Researcher: The site on the bacterial UPF0102 protein A2133_11695 poses a mixed chemical problem: helical surface with arginines beside nonpolar residues, leucine-bearing loops, and a strand offering backbone hydrogen bonds. The binder is a nanobody, and both chains are numbered sequentially, without an antibody scheme.

The target: MNPPVDRTARGRTGEQIAASFLSERGYRVLARNQRTPLGELDLVCRESAQVVIVEVKARCNEAYGTALEAIGPRKAGRLRAAALWWLADQGLLPCAIRFDAVVVDLDGYGLPRSLHHVRDVL

The starting design: EVQLVESGGGLVQPGRSLTLSCAASGSISDKTLFGWYRQAPGKQRELVAAIADGWSGYADSVKGRFTISRDNAKNSIYLQMNSLRPEDTALYYCARFADTAIAKIYWGQGTQVTVSS

Predicted structure:
């Protein structure tokens, strides 16, 4: 019996896959796994002049075609606050900003089945 | 034009409490993101607390001691500061976060809090 990949390892694997995917598409990854007093940021990227905050969701063994869940208002608020704190702390404000999501569907061994990049989710 | 006016600062003894107020101009709603920051002499401005629709968040150094709240009818945001320590001495700023495509922060002029014997 093969042991399942634990949640922490799946999340980090998904973020690595997302970062590589975005880098190949002209994004520059500025920071990963940033803790702030207001919450965590998975990826902070730049696409041209725009800062792009990317929420990464790693899912395991989801049925093909499973719908993506919208980010609720409470999580959206926390994400905006964390991003604004981080950008202020880095001296990057004011700046153009966008919030994206990347969903990585993994099998039970942590290998990617599919990846969905959704722009401008907030 | 966004204007933010802080009040309620002062000199207090360690262990005491203060309530800071921030009067905001213009329309505010439950979705308007506000925060309190502070800056001690010679140090960087740091986050204290933030509030938005249905949530609030705090810096680790103030969790359990400070509470952020708002009253939309009065266009006001508050910071209740309990169990004050000398290291809480700072100029406290109200901040309004832009929620448009251009991220930025609007600041008030600040209110001084001094905690000493």

Modeller: All structures and binding outcomes here are computed, not measured. Initially, binder L33 in CDR1 and W55 in CDR2 lie around target A81, while framework L47 meets target L38 and W85. In CDR3, A101 and A103 pair with the backbone of target I97 and C95, F97 rests on target L84, and I105 on target L93.

Researcher: In the first step, which is predicted to bind more tightly, the F97N and I105T variant or the start?

Modeller: The start. Binder F97 and I105 cover target L84 and L93, and with smaller, polar replacements no reliable complex emerges. Losing nonpolar cover is a plausible cause, though neither change can be singled out.

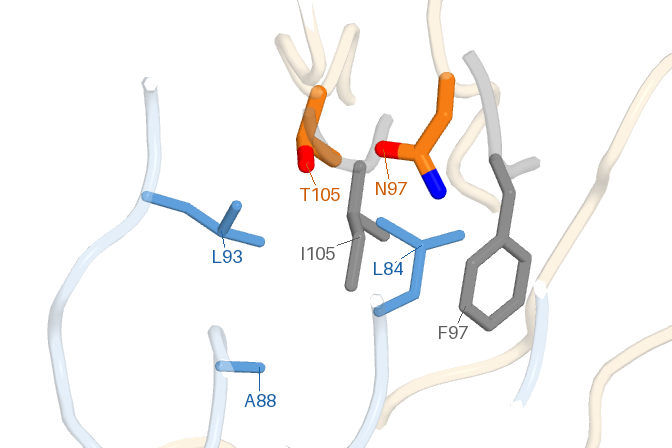
F97N and I105T near target L84, A88 and L93, with old side chains gray, new ones orange and target residues blue. Each close-up shows one of several predicted models, with close polar atoms joined by dashes; the discussion ignores those that don't recur across predictions.

Researcher: Is the variant with F97T and T100W predicted to bind more strongly?

Modeller: No, it appears weaker. Binder T97 still meets target L84, and position 100 trades a graze of target I97 for packing against R80. Binder I102 loses target C95. The tryptophan's new contact apparently cannot offset the pair's costs.

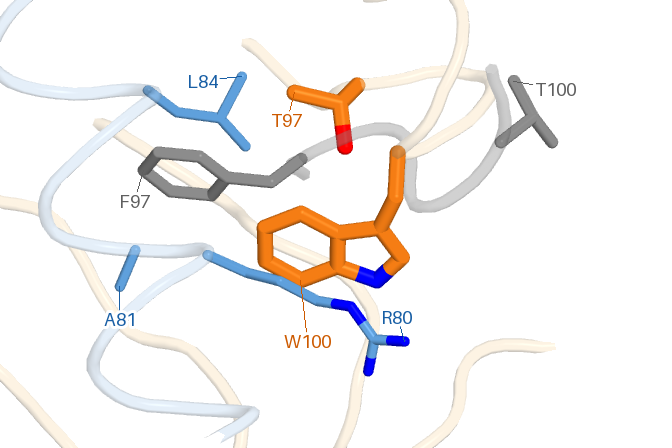
F97T and T100W beside target R80, A81 and L84.

Researcher: Is predicted binding gained or reduced with Y58M and I105F?

Modeller: Reduced. Binder Y58 originally skims target P37 and L38, and I105 sits on target L93; the variant cannot be placed with confidence. Phenylalanine may be too bulky there, but Y58M could also be responsible.

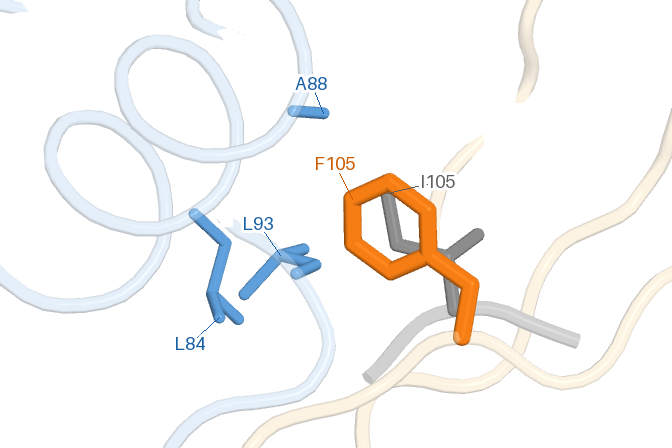
I105F near target L84, A88 and L93.

Researcher: How would A101G change the modelled interaction?

Modeller: It likely wouldn't. Glycine keeps alanine's backbone hydrogen bond with target I97, suggesting that the methyl group adds little.

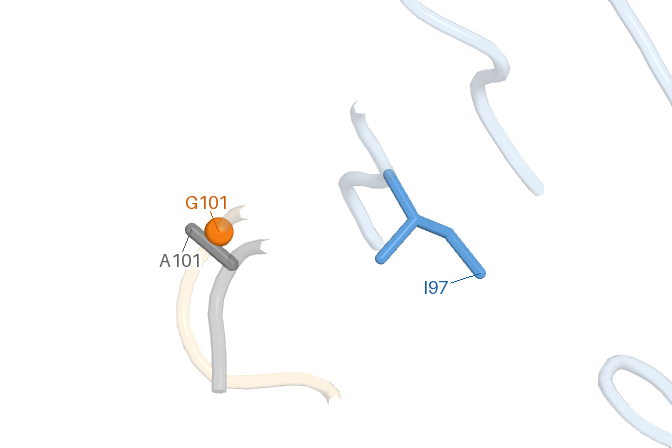
A101G beside target I97.

Researcher: Is D99A expected to gain or lose affinity?

Modeller: Likely neither. The aspartate has no lasting partner in the starting design, and alanine only brushes target R80, L84 and I97. Binder F97 picks up target A81 and binder A103 reaches target L84, without evident benefit.

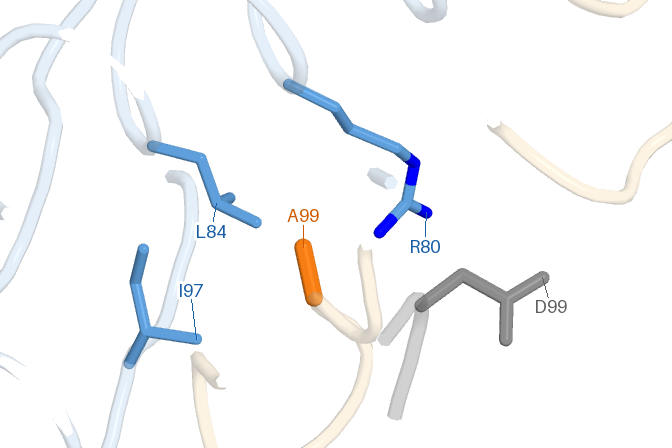
D99A near target R80, L84 and I97.

Researcher: Compare W55Y plus A103F with the best design so far. Which is predicted to bind more tightly?

Modeller: Neither; they look equivalent. Binder Y55 exchanges target R74 for L38 and hydrogen-bonds to the G77 backbone. Binder F103 keeps its backbone bond and adds target L84 and F99. Binder L33 gains target L84 while L47 loses target L38, so gains and losses may cancel.

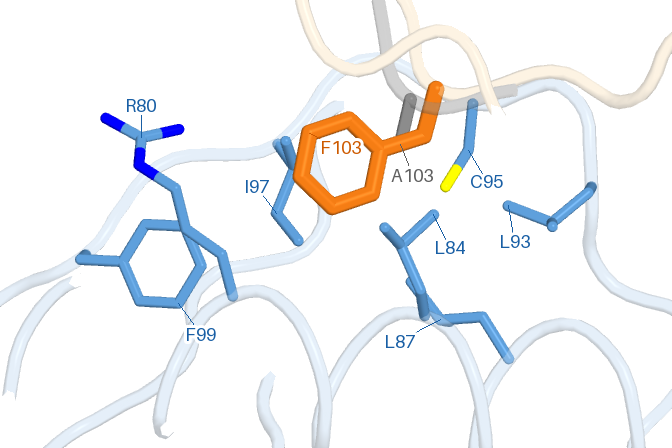
A103F among target residues including L84, C95, I97 and F99.

Researcher: Are A98F and I102Y together predicted to strengthen binding?

Modeller: No, it appears comparable. Binder position 98 loses its faint touch on target L84, while Y102 adds target P94 to C95 and A96. The extra aromatic bulk seems to buy little.

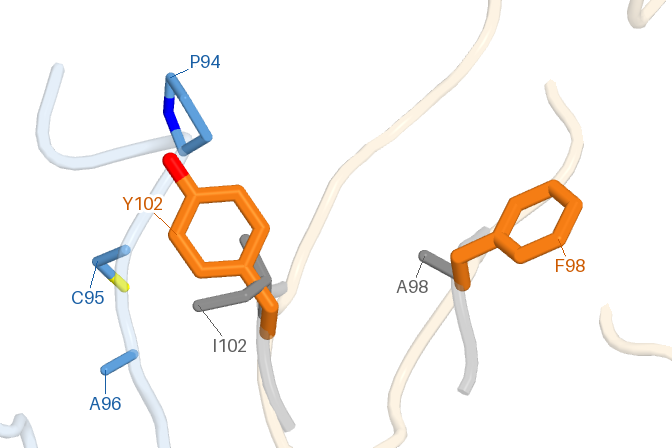
A98F and I102Y with target P94, C95 and A96.

Researcher: Is computed binding gained or reduced with A101D and A103V?

Modeller: Reduced. Both alanines pair with the target's backbone, at I97 and C95, and the variant has no dependable binding arrangement. Since phenylalanine fits at binder 103, size alone seems an unlikely cause. Aspartate, charged and a poor strand former, is a suspect, but is not tested alone.

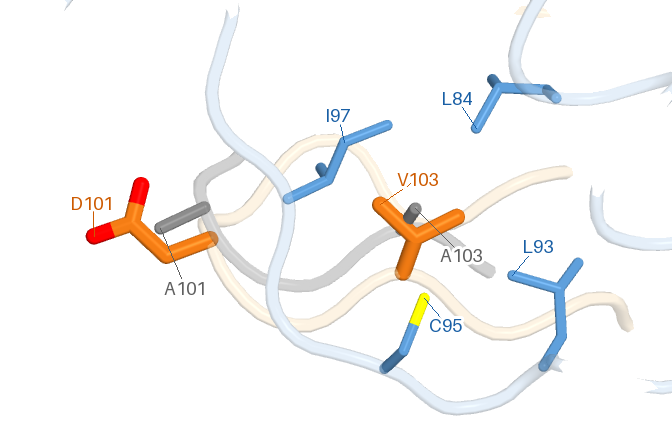
A101D and A103V near target L84, L93, C95 and I97.

Researcher: How would W55N with A103I change the predicted interaction?

Modeller: Its strength likely wouldn't change. Binder N55 gives up tryptophan's broad helix contact and merely grazes target L38 and R78. Binder I103 retains its backbone bond and adds target L84 and L93. The nanobody shifts, rearranging other contacts, and the new nonpolar packing may compensate for the lost ring.

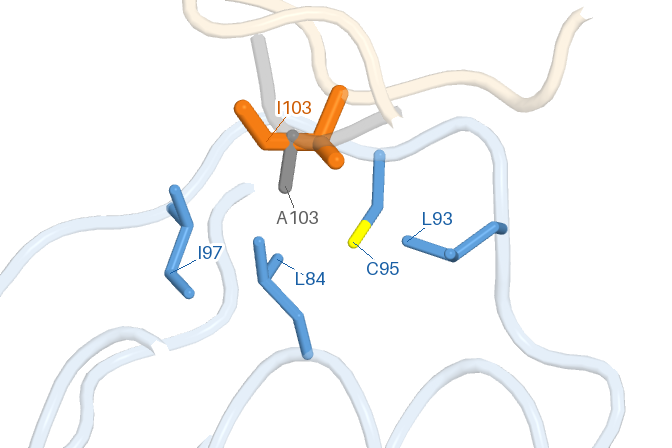
A103I among target L84, L93, C95 and I97.

Researcher: Should we expect W55E with A101I to gain or lose affinity?

Modeller: Neither; predicted affinity probably holds. Binder E55 replaces tryptophan's packing with a salt bridge to target R78, perhaps a fair exchange on this positively charged patch. Binder I101 keeps the backbone bond to target I97.

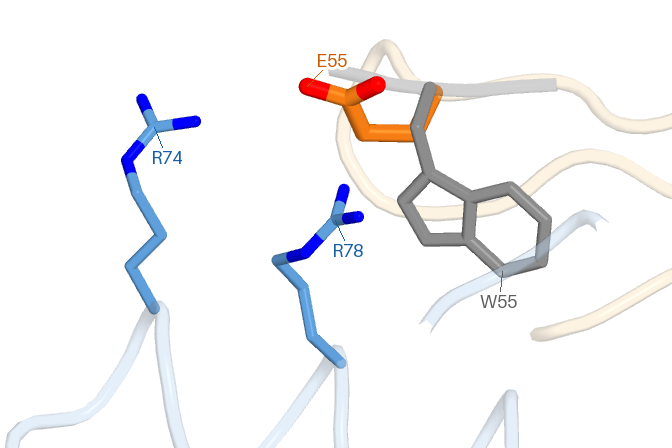
W55E beside target R74 and R78, with the old binder laid onto the new pose.

Researcher: Which is modelled as tighter, D53L or the best design so far?

Modeller: They look equivalent. Binder D53 skims target P73 and R74, whereas leucine settles against P73. Binder I102 loses target C95, possibly cancelling a small gain.

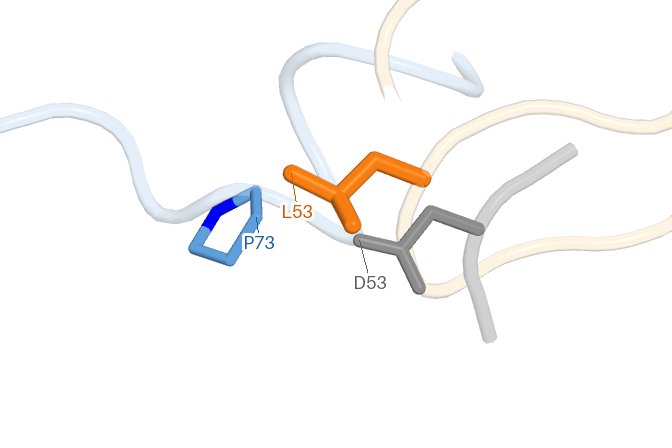
D53L beside target P73.

Researcher: Is the A103R and I105N variant predicted to bind more strongly?

Modeller: No, it appears to bind more weakly. The original side chains lie against target I97 and L93, and the variant finds no convincing placement. Charged and polar groups probably suit this greasy patch poorly, though their effects cannot be separated.

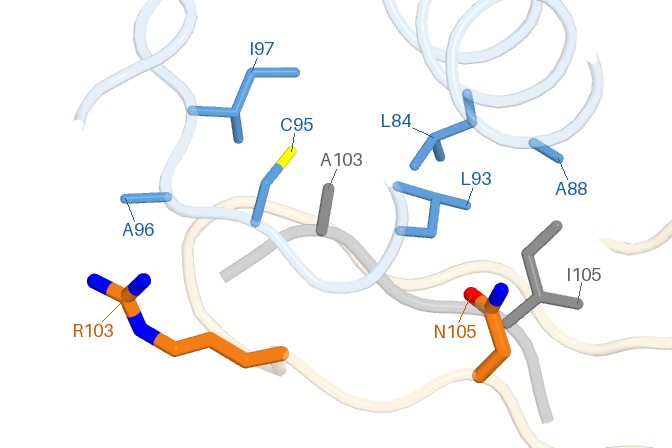
A103R and I105N near target L93, C95 and I97, with the variant laid onto the earlier design's pose.

Researcher: Is predicted binding gained or reduced with D53F?

Modeller: Neither. The ring rests on target G77, replacing aspartate's light touches on P73 and R74. As with leucine, nonpolar contact from here seems to add little. The start remains the best design so far.

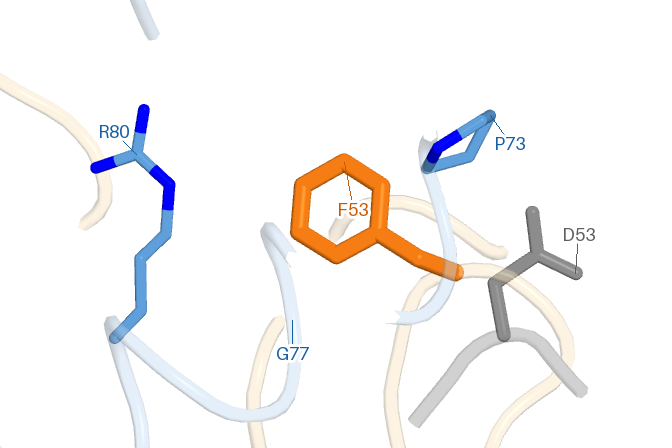
D53F near target P73, G77 and R80.

Researcher: How would T32I with A52Y change the modelled interaction?

Modeller: It would strengthen it, and both changes carry forward. Binder A52 has no stable contact, but tyrosine covers target G77 and A81, while binder W55 relinquishes G77. Such small helix residues plausibly leave room for a flat ring. Binder 32 has no steady partner before or after, although an indirect contribution remains possible.

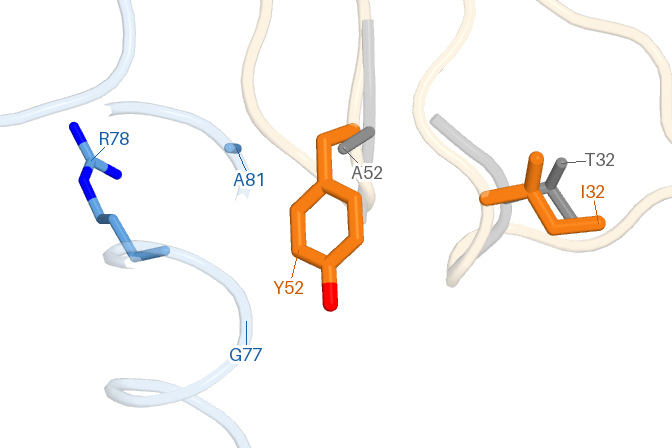
T32I and A52Y with target G77, R78 and A81, the old binder laid onto the new pose.

Researcher: On that design, are A98V and K104I expected to gain or lose affinity?

Modeller: Likely to gain, and both are kept. Binder 98 loses its slight contact with target L84, and I104 lies on target P94 as lysine did. Isoleucine may suit proline's nonpolar ring better, and both new residues favor extended backbones, but the contacts alone don't explain the gain.

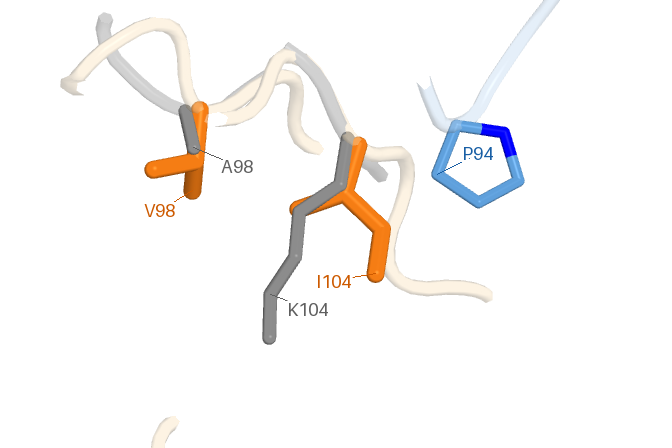
A98V and K104I with target P94.

Researcher: Compare G57V plus A59Y with the best design so far. Which is predicted to bind more tightly?

Modeller: The best design so far, by a wide margin. Binder G57 and A59 only skim the target, whereas V57 presses on target L38 and Y59 on target P37. The nanobody shifts: its L47 and A50 lose target W85, and its L33 loses target L84. Bulk against this loop may lever it away from more useful packing.

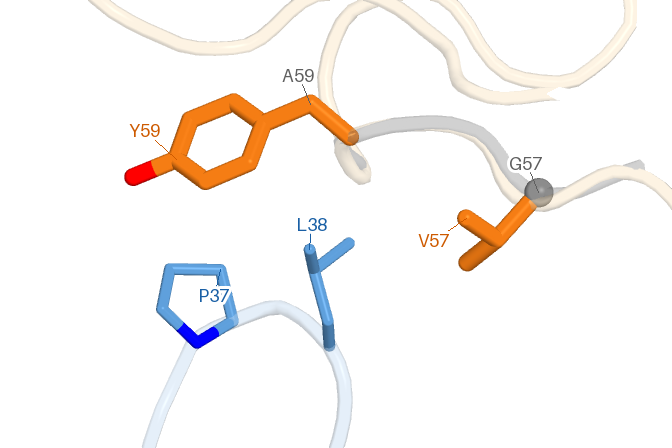
G57V and A59Y beside target P37 and L38, with the old binder laid onto the new pose.

Researcher: Is the Y52L and G57W variant predicted to bind more strongly?

Modeller: No, it appears weaker and is not kept. Binder L52 retains target G77 but loses A81, while W57 turns a graze of target P37 and L38 into packing. Binder L33, A50 and F97 lose target L84, W85 and L93, respectively. This step again suggests crowding at 57, though losing tyrosine may also matter.

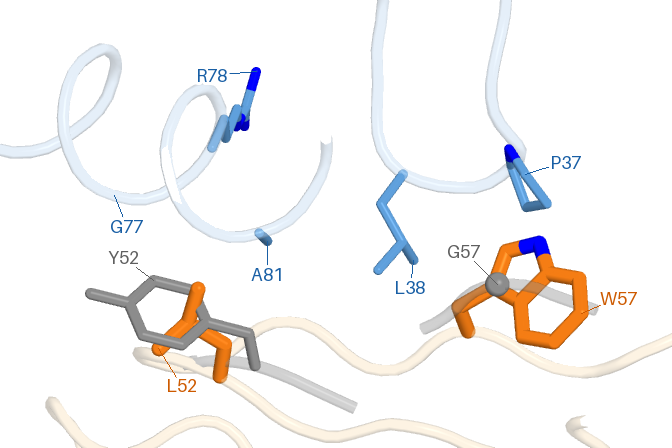
Y52L and G57W near target P37, L38, G77, R78 and A81.

Researcher: Is predicted binding gained or reduced with I105V?

Modeller: Gained, and the change is kept. Both side chains rest on target L93, so the contacts give no clear reason. Valine stays branched and nonpolar with one carbon fewer, and may simply fit more comfortably.

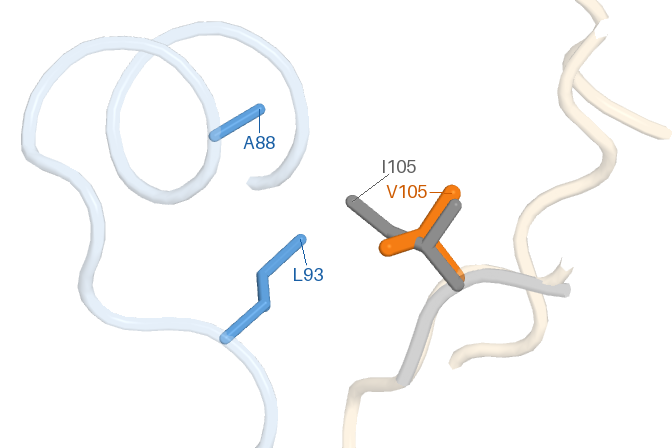
I105V beside target A88 and L93.

Researcher: Which design is best overall?

Modeller: The one carrying T32I, A52Y, A98V, K104I and I105V. It is predicted to bind far better than the start, with moderate confidence in its interface.

Its sequence: EVQLVESGGGLVQPGRSLTLSCAASGSISDKILFGWYRQAPGKQRELVAAIYDGWSGYADSVKGRFTISRDNAKNSIYLQMNSLRPEDTALYYCARFVDTAIAIVYWGQGTQVTVSS

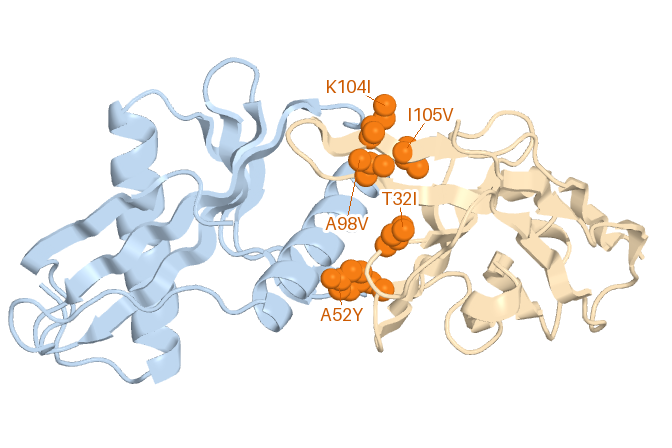
The final complex, with the target pale blue, the binder pale orange and side chains that differ from the start as orange spheres.

Researcher: What does this target want from a binder?

Modeller: The predictions favor a CDR3 that pairs its backbone at 101 and 103 with target I97 and C95, surrounded by nonpolar packing. That means binder F97 against target L84, A88 and L93, binder I102 along target C95 and A96, and binder I104 on target P94. A compact valine at 105 is the only gain traced to a single change. In the final model, binder D99 also forms a salt bridge with target R80.

On the helix, the favored design lays its aromatic Y52 over target G77 and A81, with W55 against target R74 and R78, although binder 53 and 55 appear tolerant. Binder L33 covers target A81 and L84, while L47 and A50 meet target W85.

The warnings come from paired changes, so they are less certain. The predictions argue against small polar residues at binder 97, charge at 101 or 103, polar or aromatic residues at 105, and bulk at 57 and 59 facing the target's P37 and L38 loop.